The target was a CopC domain-containing protein from Brevundimonas, and the sequence used may represent just one domain of it.

Target sequence: MSAQEHAAMPAAPASGIVTVPADNAMLSAAPQTFSATFPHAMTLKSLTVTGPATDTVNVEIAASTAPQMTVTTPLPTLAPGSYSAAWTATGSDGHEMNGTVRFMVH

Starting nanobody: QVQLQESGGGLVQAGGSLRLSCAASGSIFSIDSMGWYRQAPGKQRELVAHSNSGGNTDYADSVKGRFTISRDNAKNTVYLQMNSLKPEDTAVYYCNALILGRSGRAKPYWGQGTQVTVSS

The site combined strands and loops of the target, including Gln32 and Thr33, the strand from Thr56 to Glu60, and the stretch from Gln68 to Ala79. Residues were numbered sequentially along each chain, without an antibody numbering scheme. All structures and outcomes were computed, and no affinity was measured. Each candidate carried mutations in the nanobody and was compared with the parent sequence, the best design up to that point.

Candidate 1 carried p.Ser51Lys and was predicted to bind worse than the parent sequence. Ser51, in CDR2, had only grazed target Gln32, and the variant could not be placed reliably on the target. So faint a contact did not explain the loss, although a long, charged lysine may have disturbed the loop. The mutation was dropped.

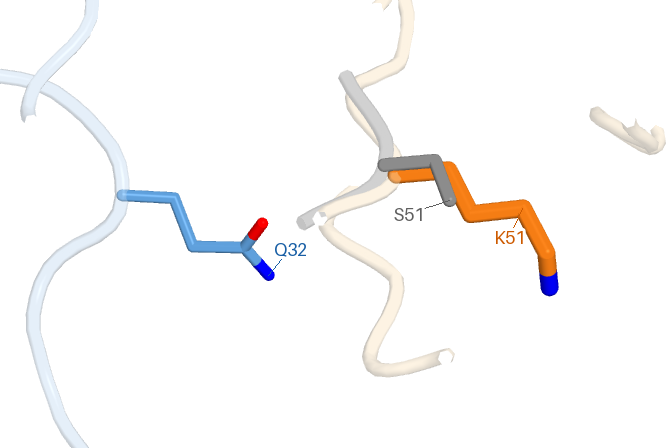
Binder p.Ser51Lys near target Gln32, with the old side chain in gray, the new one in orange and target residues in blue. The close-ups each come from a single predicted structure, whose polar contacts are dashed; a bond that most other predictions lack is treated as absent in the text.

After p.Leu98Ser and p.Arg105Ser, both in CDR3, candidate 2 was expected to hold the target far more loosely than the parent sequence. Leu98 had rested against target Pro74, Leu75 and Pro76, whereas Arg105 had merely brushed target Asn58. No dependable binding arrangement emerged. A small, polar serine would cover that nonpolar patch poorly, but the two effects were not separated. Neither mutation was kept.

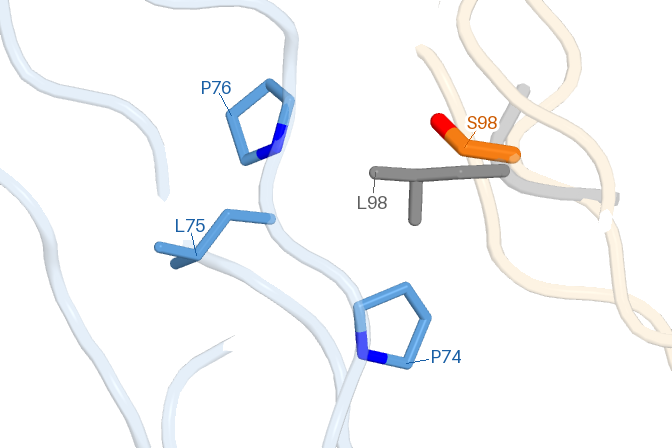
Binder p.Leu98Ser by target Pro74, Leu75 and Pro76, overlaid on the parent pose.

For candidate 3, the predicted consequence of p.Ser53Pro was weakened binding. Ser53, in CDR2, had hydrogen-bonded to target Thr77 through both backbone and side chain. The variant's placement was uncertain, but proline has neither a backbone NH nor a hydroxyl and probably could not sustain that pairing. Serine stayed.

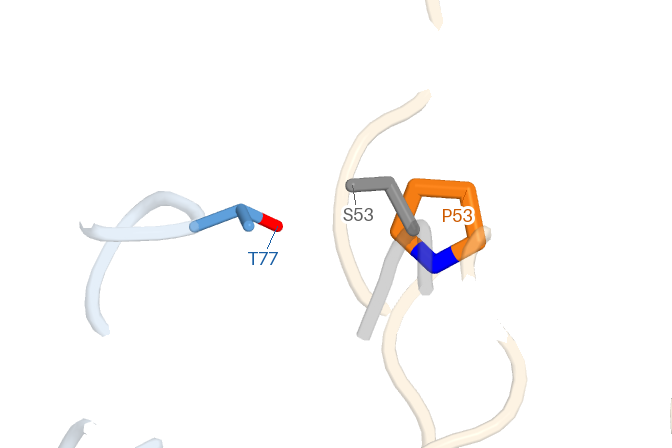
Binder p.Ser53Pro beside target Thr77.

In candidate 4, p.Asp32Trp was predicted to be highly detrimental to binding. Binder Asp32, in CDR1, had lain against target Pro76 and Thr77, hydrogen-bonding to the threonine's backbone and side chain. The variant found no reliable pose. A bulky indole presumably could not replace a compact carboxylate there, and the mutation was discarded.

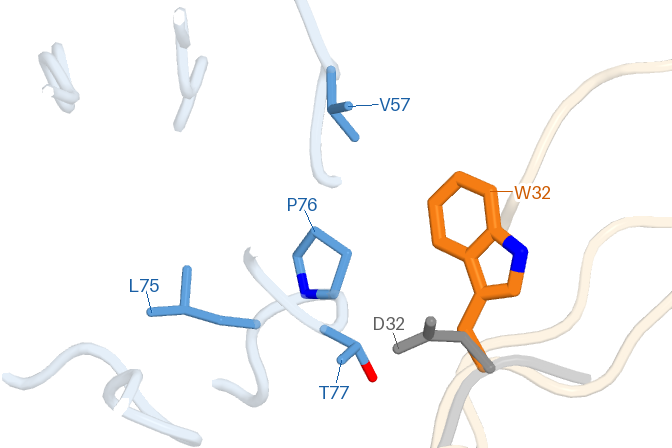
Binder p.Asp32Trp with target Val57, Leu75, Pro76 and Thr77, overlaid on the parent pose.

Candidate 5, with p.Pro108Phe, probably bound worse than the parent sequence, according to the prediction. Pro108, in CDR3, had leaned on target Glu60, and the position of the phenylalanine remained unresolved. A large aromatic ring may have fitted badly beside that acidic strand residue. The parent sequence stood.

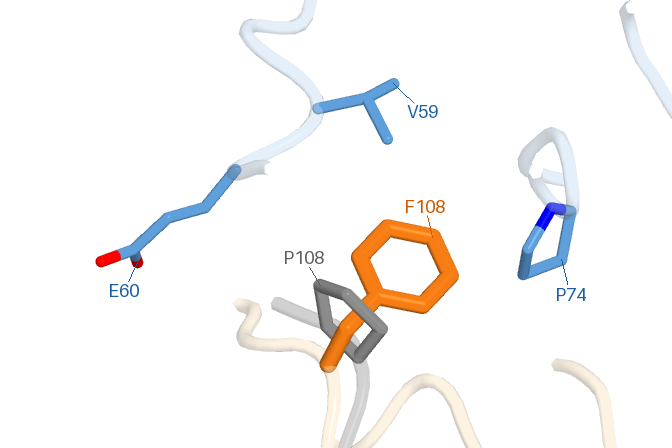
Binder p.Pro108Phe with target Val59, Glu60 and Pro74, overlaid on the parent pose.

The computed verdict on candidate 6, p.Asp32Asn with p.Thr57Pro, was sharply worsened binding. Binder Asp32 had hydrogen-bonded to target Thr77, while Thr57 in CDR2 had scarcely reached target Gln32. No trustworthy complex was obtained. Asparagine kept the size of aspartate but traded an accepting oxygen for a donor and lost the charge, and proline may have distorted CDR2. Either could have been responsible, and both were dropped.

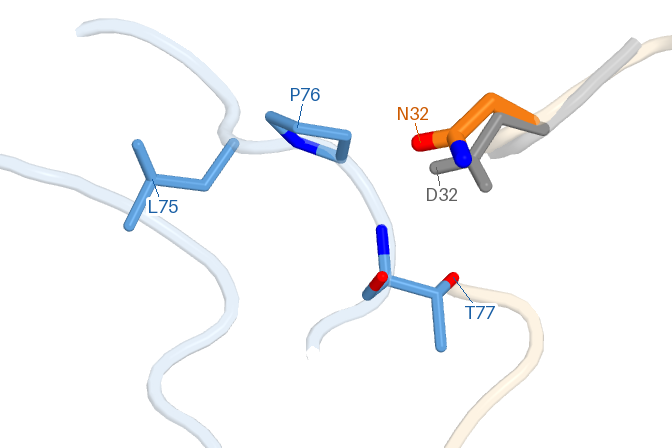
Binder p.Asp32Asn with target Leu75, Pro76 and Thr77, overlaid on the parent pose.

Next to the parent sequence, candidate 7, p.Ala106Arg, was predicted to bind far worse. Ala106, in CDR3, had paired backbone to backbone with target Asn58 and Glu60 while touching Val59. The variant could not be positioned with confidence. Such strand-like pairing needs a close approach, which a long arginine may have obstructed. Alanine was retained.

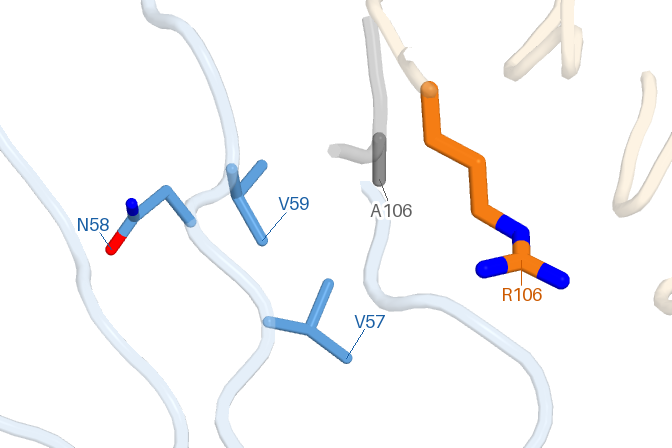
Binder p.Ala106Arg with target Val57, Asn58 and Val59, overlaid on the parent pose.

After p.His50Thr and p.Gly54Arg in CDR2, candidate 8 was expected to hold the target far more tightly than the parent sequence. Thr50 still lay against target Gln32 but lacked the hydrogen bond that histidine had made. Arg54 rested on target Thr77, where glycine had made no lasting contact, and binder Gly104 gained a backbone pairing with target Asn58. The smaller threonine may have eased the approach, or arginine may have added useful surface; this candidate could not distinguish the two. It became the parent sequence.

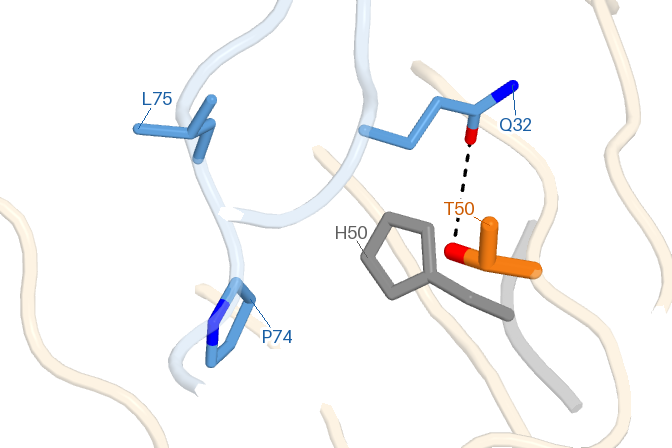
Binder p.His50Thr with target Gln32, Pro74 and Leu75.

For candidate 9, the predicted consequence of p.Asn52Tyr and p.Gly104Ser was greatly weakened binding. Asn52, in CDR2, had touched target Gln32 and Thr77, with a hydrogen bond from its backbone to Gln32. Gly104, in CDR3, had paired with the backbone of target Asn58. No reliable arrangement remained. Tyrosine may have crowded the interface, or serine may have restricted a bend that glycine allowed. Both were rejected.

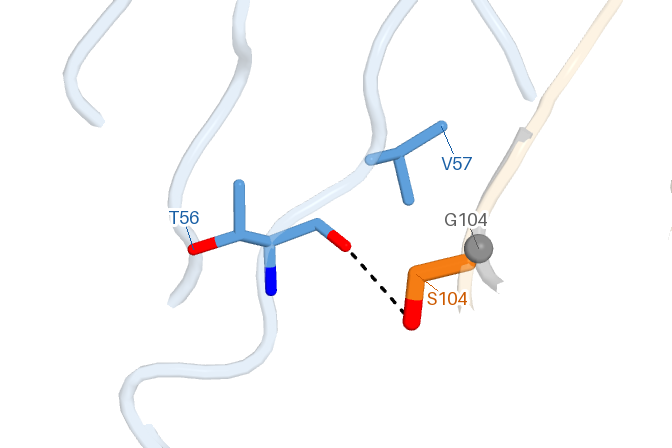
Binder p.Gly104Ser near target Thr56 and Val57.

In candidate 10, p.Asp58Tyr with p.Ala106His was predicted to be detrimental. Binder Asp58, in CDR2, had by then only skimmed target Gln32, and its tyrosine replacement lay on target Thr33. His106 touched target Val57 and Pro76, but the alanine's backbone pairing with target Asn58 and Glu60 was gone. Binder Thr50 and Asn52 also lost contacts with Gln32, while framework contacts rearranged, with Tyr37 reaching target Pro74. As with arginine, bulk at binder position 106 seemed to oppose strand pairing, though tyrosine may have contributed. Neither was kept.

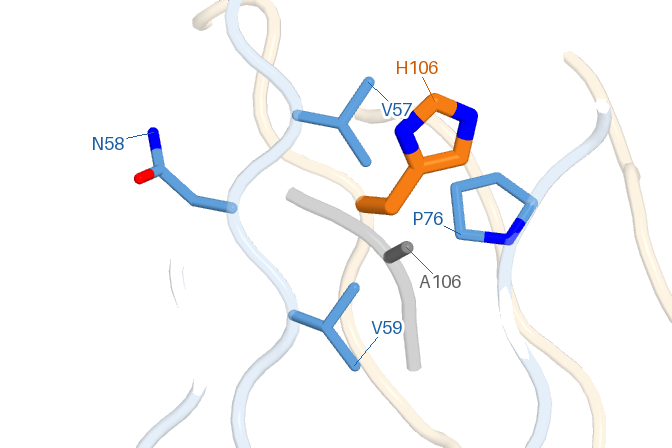
Binder p.Ala106His with target Val57, Asn58, Val59 and Pro76.

Candidate 11, with p.Asp32Met and p.Arg105Lys, was predicted to bind far worse than the parent sequence. Its placement was unreliable. Methionine could not be expected to reproduce the aspartate's hydrogen bonds to target Thr77, whereas lysine conserved the charge of a residue that had hardly met target Asn58. Methionine was the likelier cause, though it was not tested alone. Both were dropped.

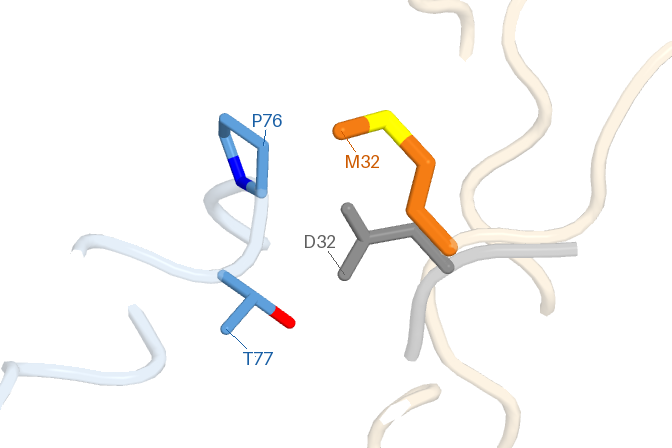
Binder p.Asp32Met beside target Pro76 and Thr77.

The computed verdict on candidate 12, p.Asp58Gly, was worsened binding. Aspartate and glycine alike made only glancing contact with target Gln32, so the contacts did not account for the result. Added backbone flexibility was one possible cause. The parent sequence was unchanged.

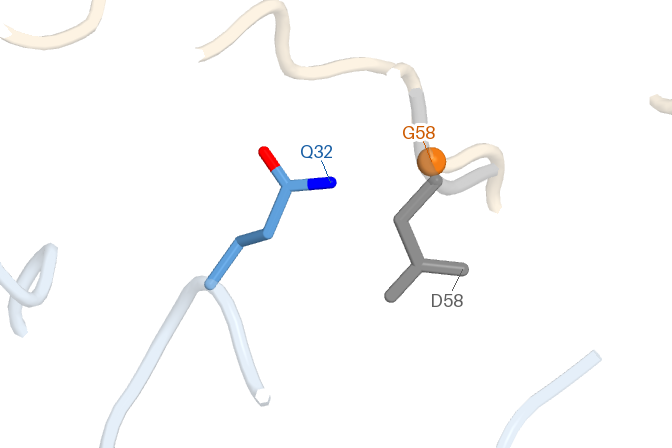
Binder p.Asp58Gly near target Gln32.

Next to the parent sequence, candidate 13, with p.Asn56Glu and p.Asp58Gln in CDR2, was predicted to bind better. Glu56 kept the hydrogen bond from its backbone to target Gln32. Binder Gln58 went beyond the aspartate's faint touch, lying against Gln32 and hydrogen-bonding to its backbone. Binder Gln44 and Arg54 gained hydrogen bonds to the backbones of target Met69 and Leu78, respectively. A longer, neutral amide may have reached Gln32 more readily, but neither mutation was isolated. Both entered the parent sequence.

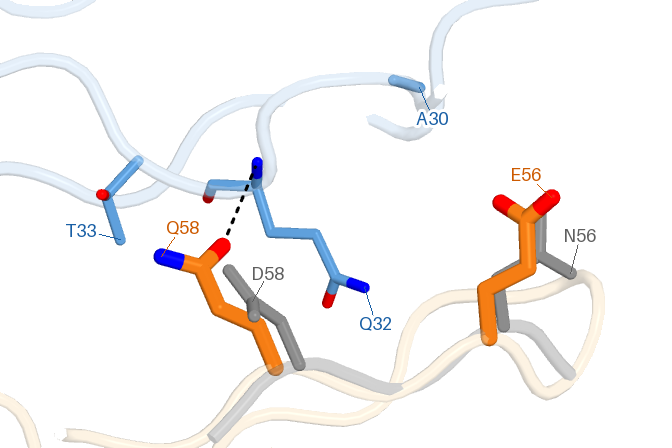
Binder p.Asp58Gln and p.Asn56Glu with target Ala30, Gln32 and Thr33.

After p.Asn96Asp and p.Leu98Phe in CDR3, candidate 14 was expected to hold the target far more loosely. Asp96 pressed on target Pro74, which asparagine had only grazed, and Phe98 added target Val57 to the leucine's contacts with Pro74, Leu75 and Pro76. The binder shifted, however. Its Tyr37 and Trp110 reached Pro74 and its Ser33 bonded to the Leu75 backbone, while Gln58 left target Gln32 and Gln44 lost its bond to target Met69. The larger ring, or a charge against a nonpolar proline, may have displaced it. Both mutations were discarded.

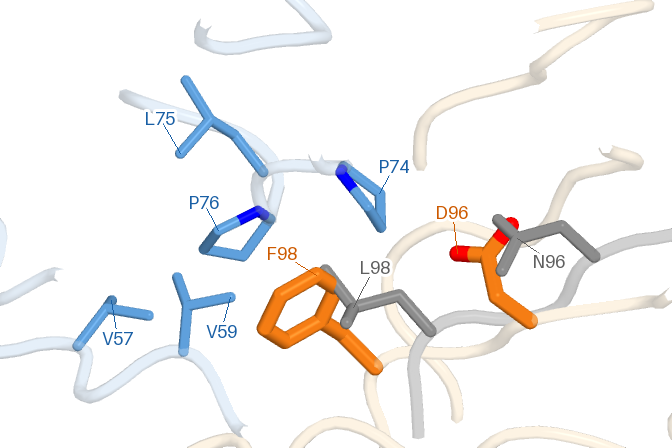
Binder p.Leu98Phe and p.Asn96Asp with target Val57, Val59, Pro74, Leu75 and Pro76.

For candidate 15, the predicted consequence of p.Pro108Thr was strengthened binding. In this parent sequence, Pro108 had rested on target Pro74. Threonine kept that contact, paired backbone to backbone with target Glu60 and hydrogen-bonded to the backbone of target Ala62. Phenylalanine had also offered a backbone NH, so the threonine's modest size and hydroxyl probably mattered too. Binder Tyr37 and Arg45 gained contacts with target Thr72 and Gln68, respectively, and binder Leu47 left target Thr33. Hydrogen bonding to target Gln32 passed from the backbones of binder Asn52 and Glu56 to that of Thr57. The mutation was carried forward.

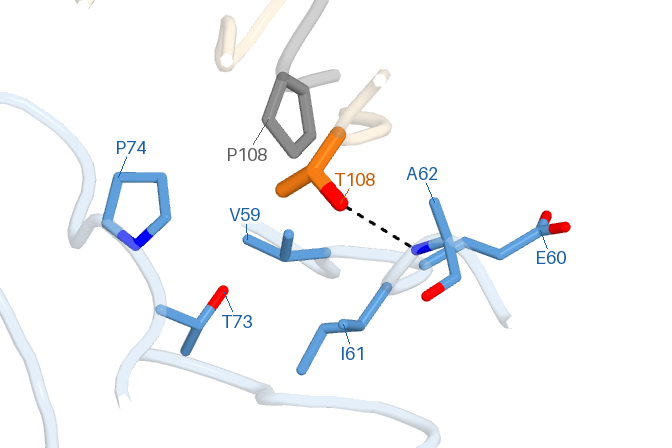
Binder p.Pro108Thr with target Val59, Glu60, Ile61, Ala62, Thr73 and Pro74.

In candidate 16, the reversion p.Arg54Gly was predicted to be roughly neutral. Arginine had lain on target Thr77 and bonded to the backbone of target Leu78, while glycine only brushed Thr77. Those contacts evidently added little, suggesting that p.His50Thr had driven the gain in candidate 8, although the background had since changed. Arg54 stayed.

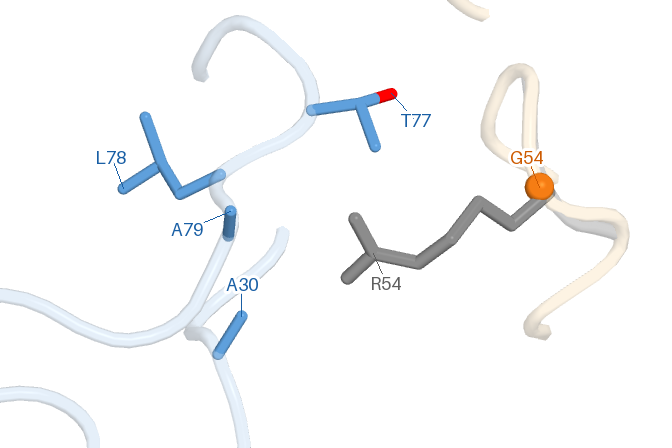
Binder p.Arg54Gly with target Ala30, Thr77, Leu78 and Ala79.

The best design overall was candidate 15, carrying p.His50Thr, p.Gly54Arg, p.Asn56Glu, p.Asp58Gln and p.Pro108Thr. It had a confidently modelled interface and was predicted to bind far better than the starting nanobody.

Final sequence: QVQLQESGGGLVQAGGSLRLSCAASGSIFSIDSMGWYRQAPGKQRELVATSNSRGETQYADSVKGRFTISRDNAKNTVYLQMNSLKPEDTAVYYCNALILGRSGRAKTYWGQGTQVTVSS

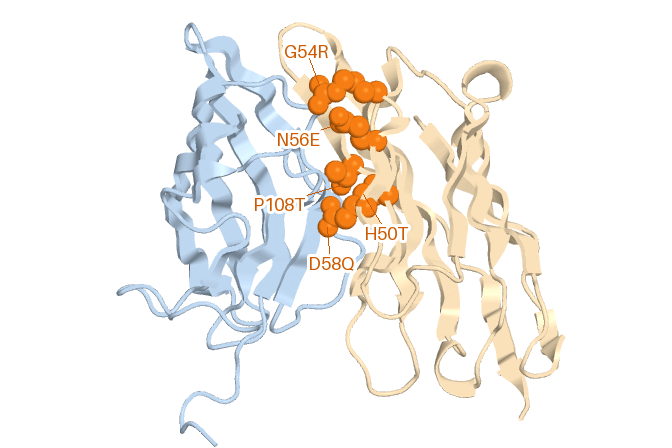
The whole final complex, with the target in pale blue, the binder in pale orange and side chains differing from the start as orange spheres.

Against this target, the predictions favored a CDR3 that paired with the backbone at target Asn58 and Glu60, using small residues: Gly104, Ala106 and a hydroxyl-bearing Thr108. They favored a medium-sized aliphatic Leu98 over target Val59 and Pro74 to Pro76, with neutral Asn96 alongside, and compact hydrogen-bonding side chains, binder Asp32 and Ser53, at target Thr77. Near target Gln32, the smaller Thr50 appeared preferable to histidine. Binder Glu56 and Gln58 helped as a pair, though neither kept a clear contact in the final model, and position 54 accepted arginine or glycine. Framework Tyr37, Gln44, Arg45 and Trp110 completed the interface but were not varied. The predictions disfavored bulk at binder positions 32, 106 and 108, lysine at 51, proline at 53 and glycine at 58, as well as paired changes that replaced Leu98 or Gly104. New contacts were no advantage when they came at the cost of the strand pairing or the overall pose.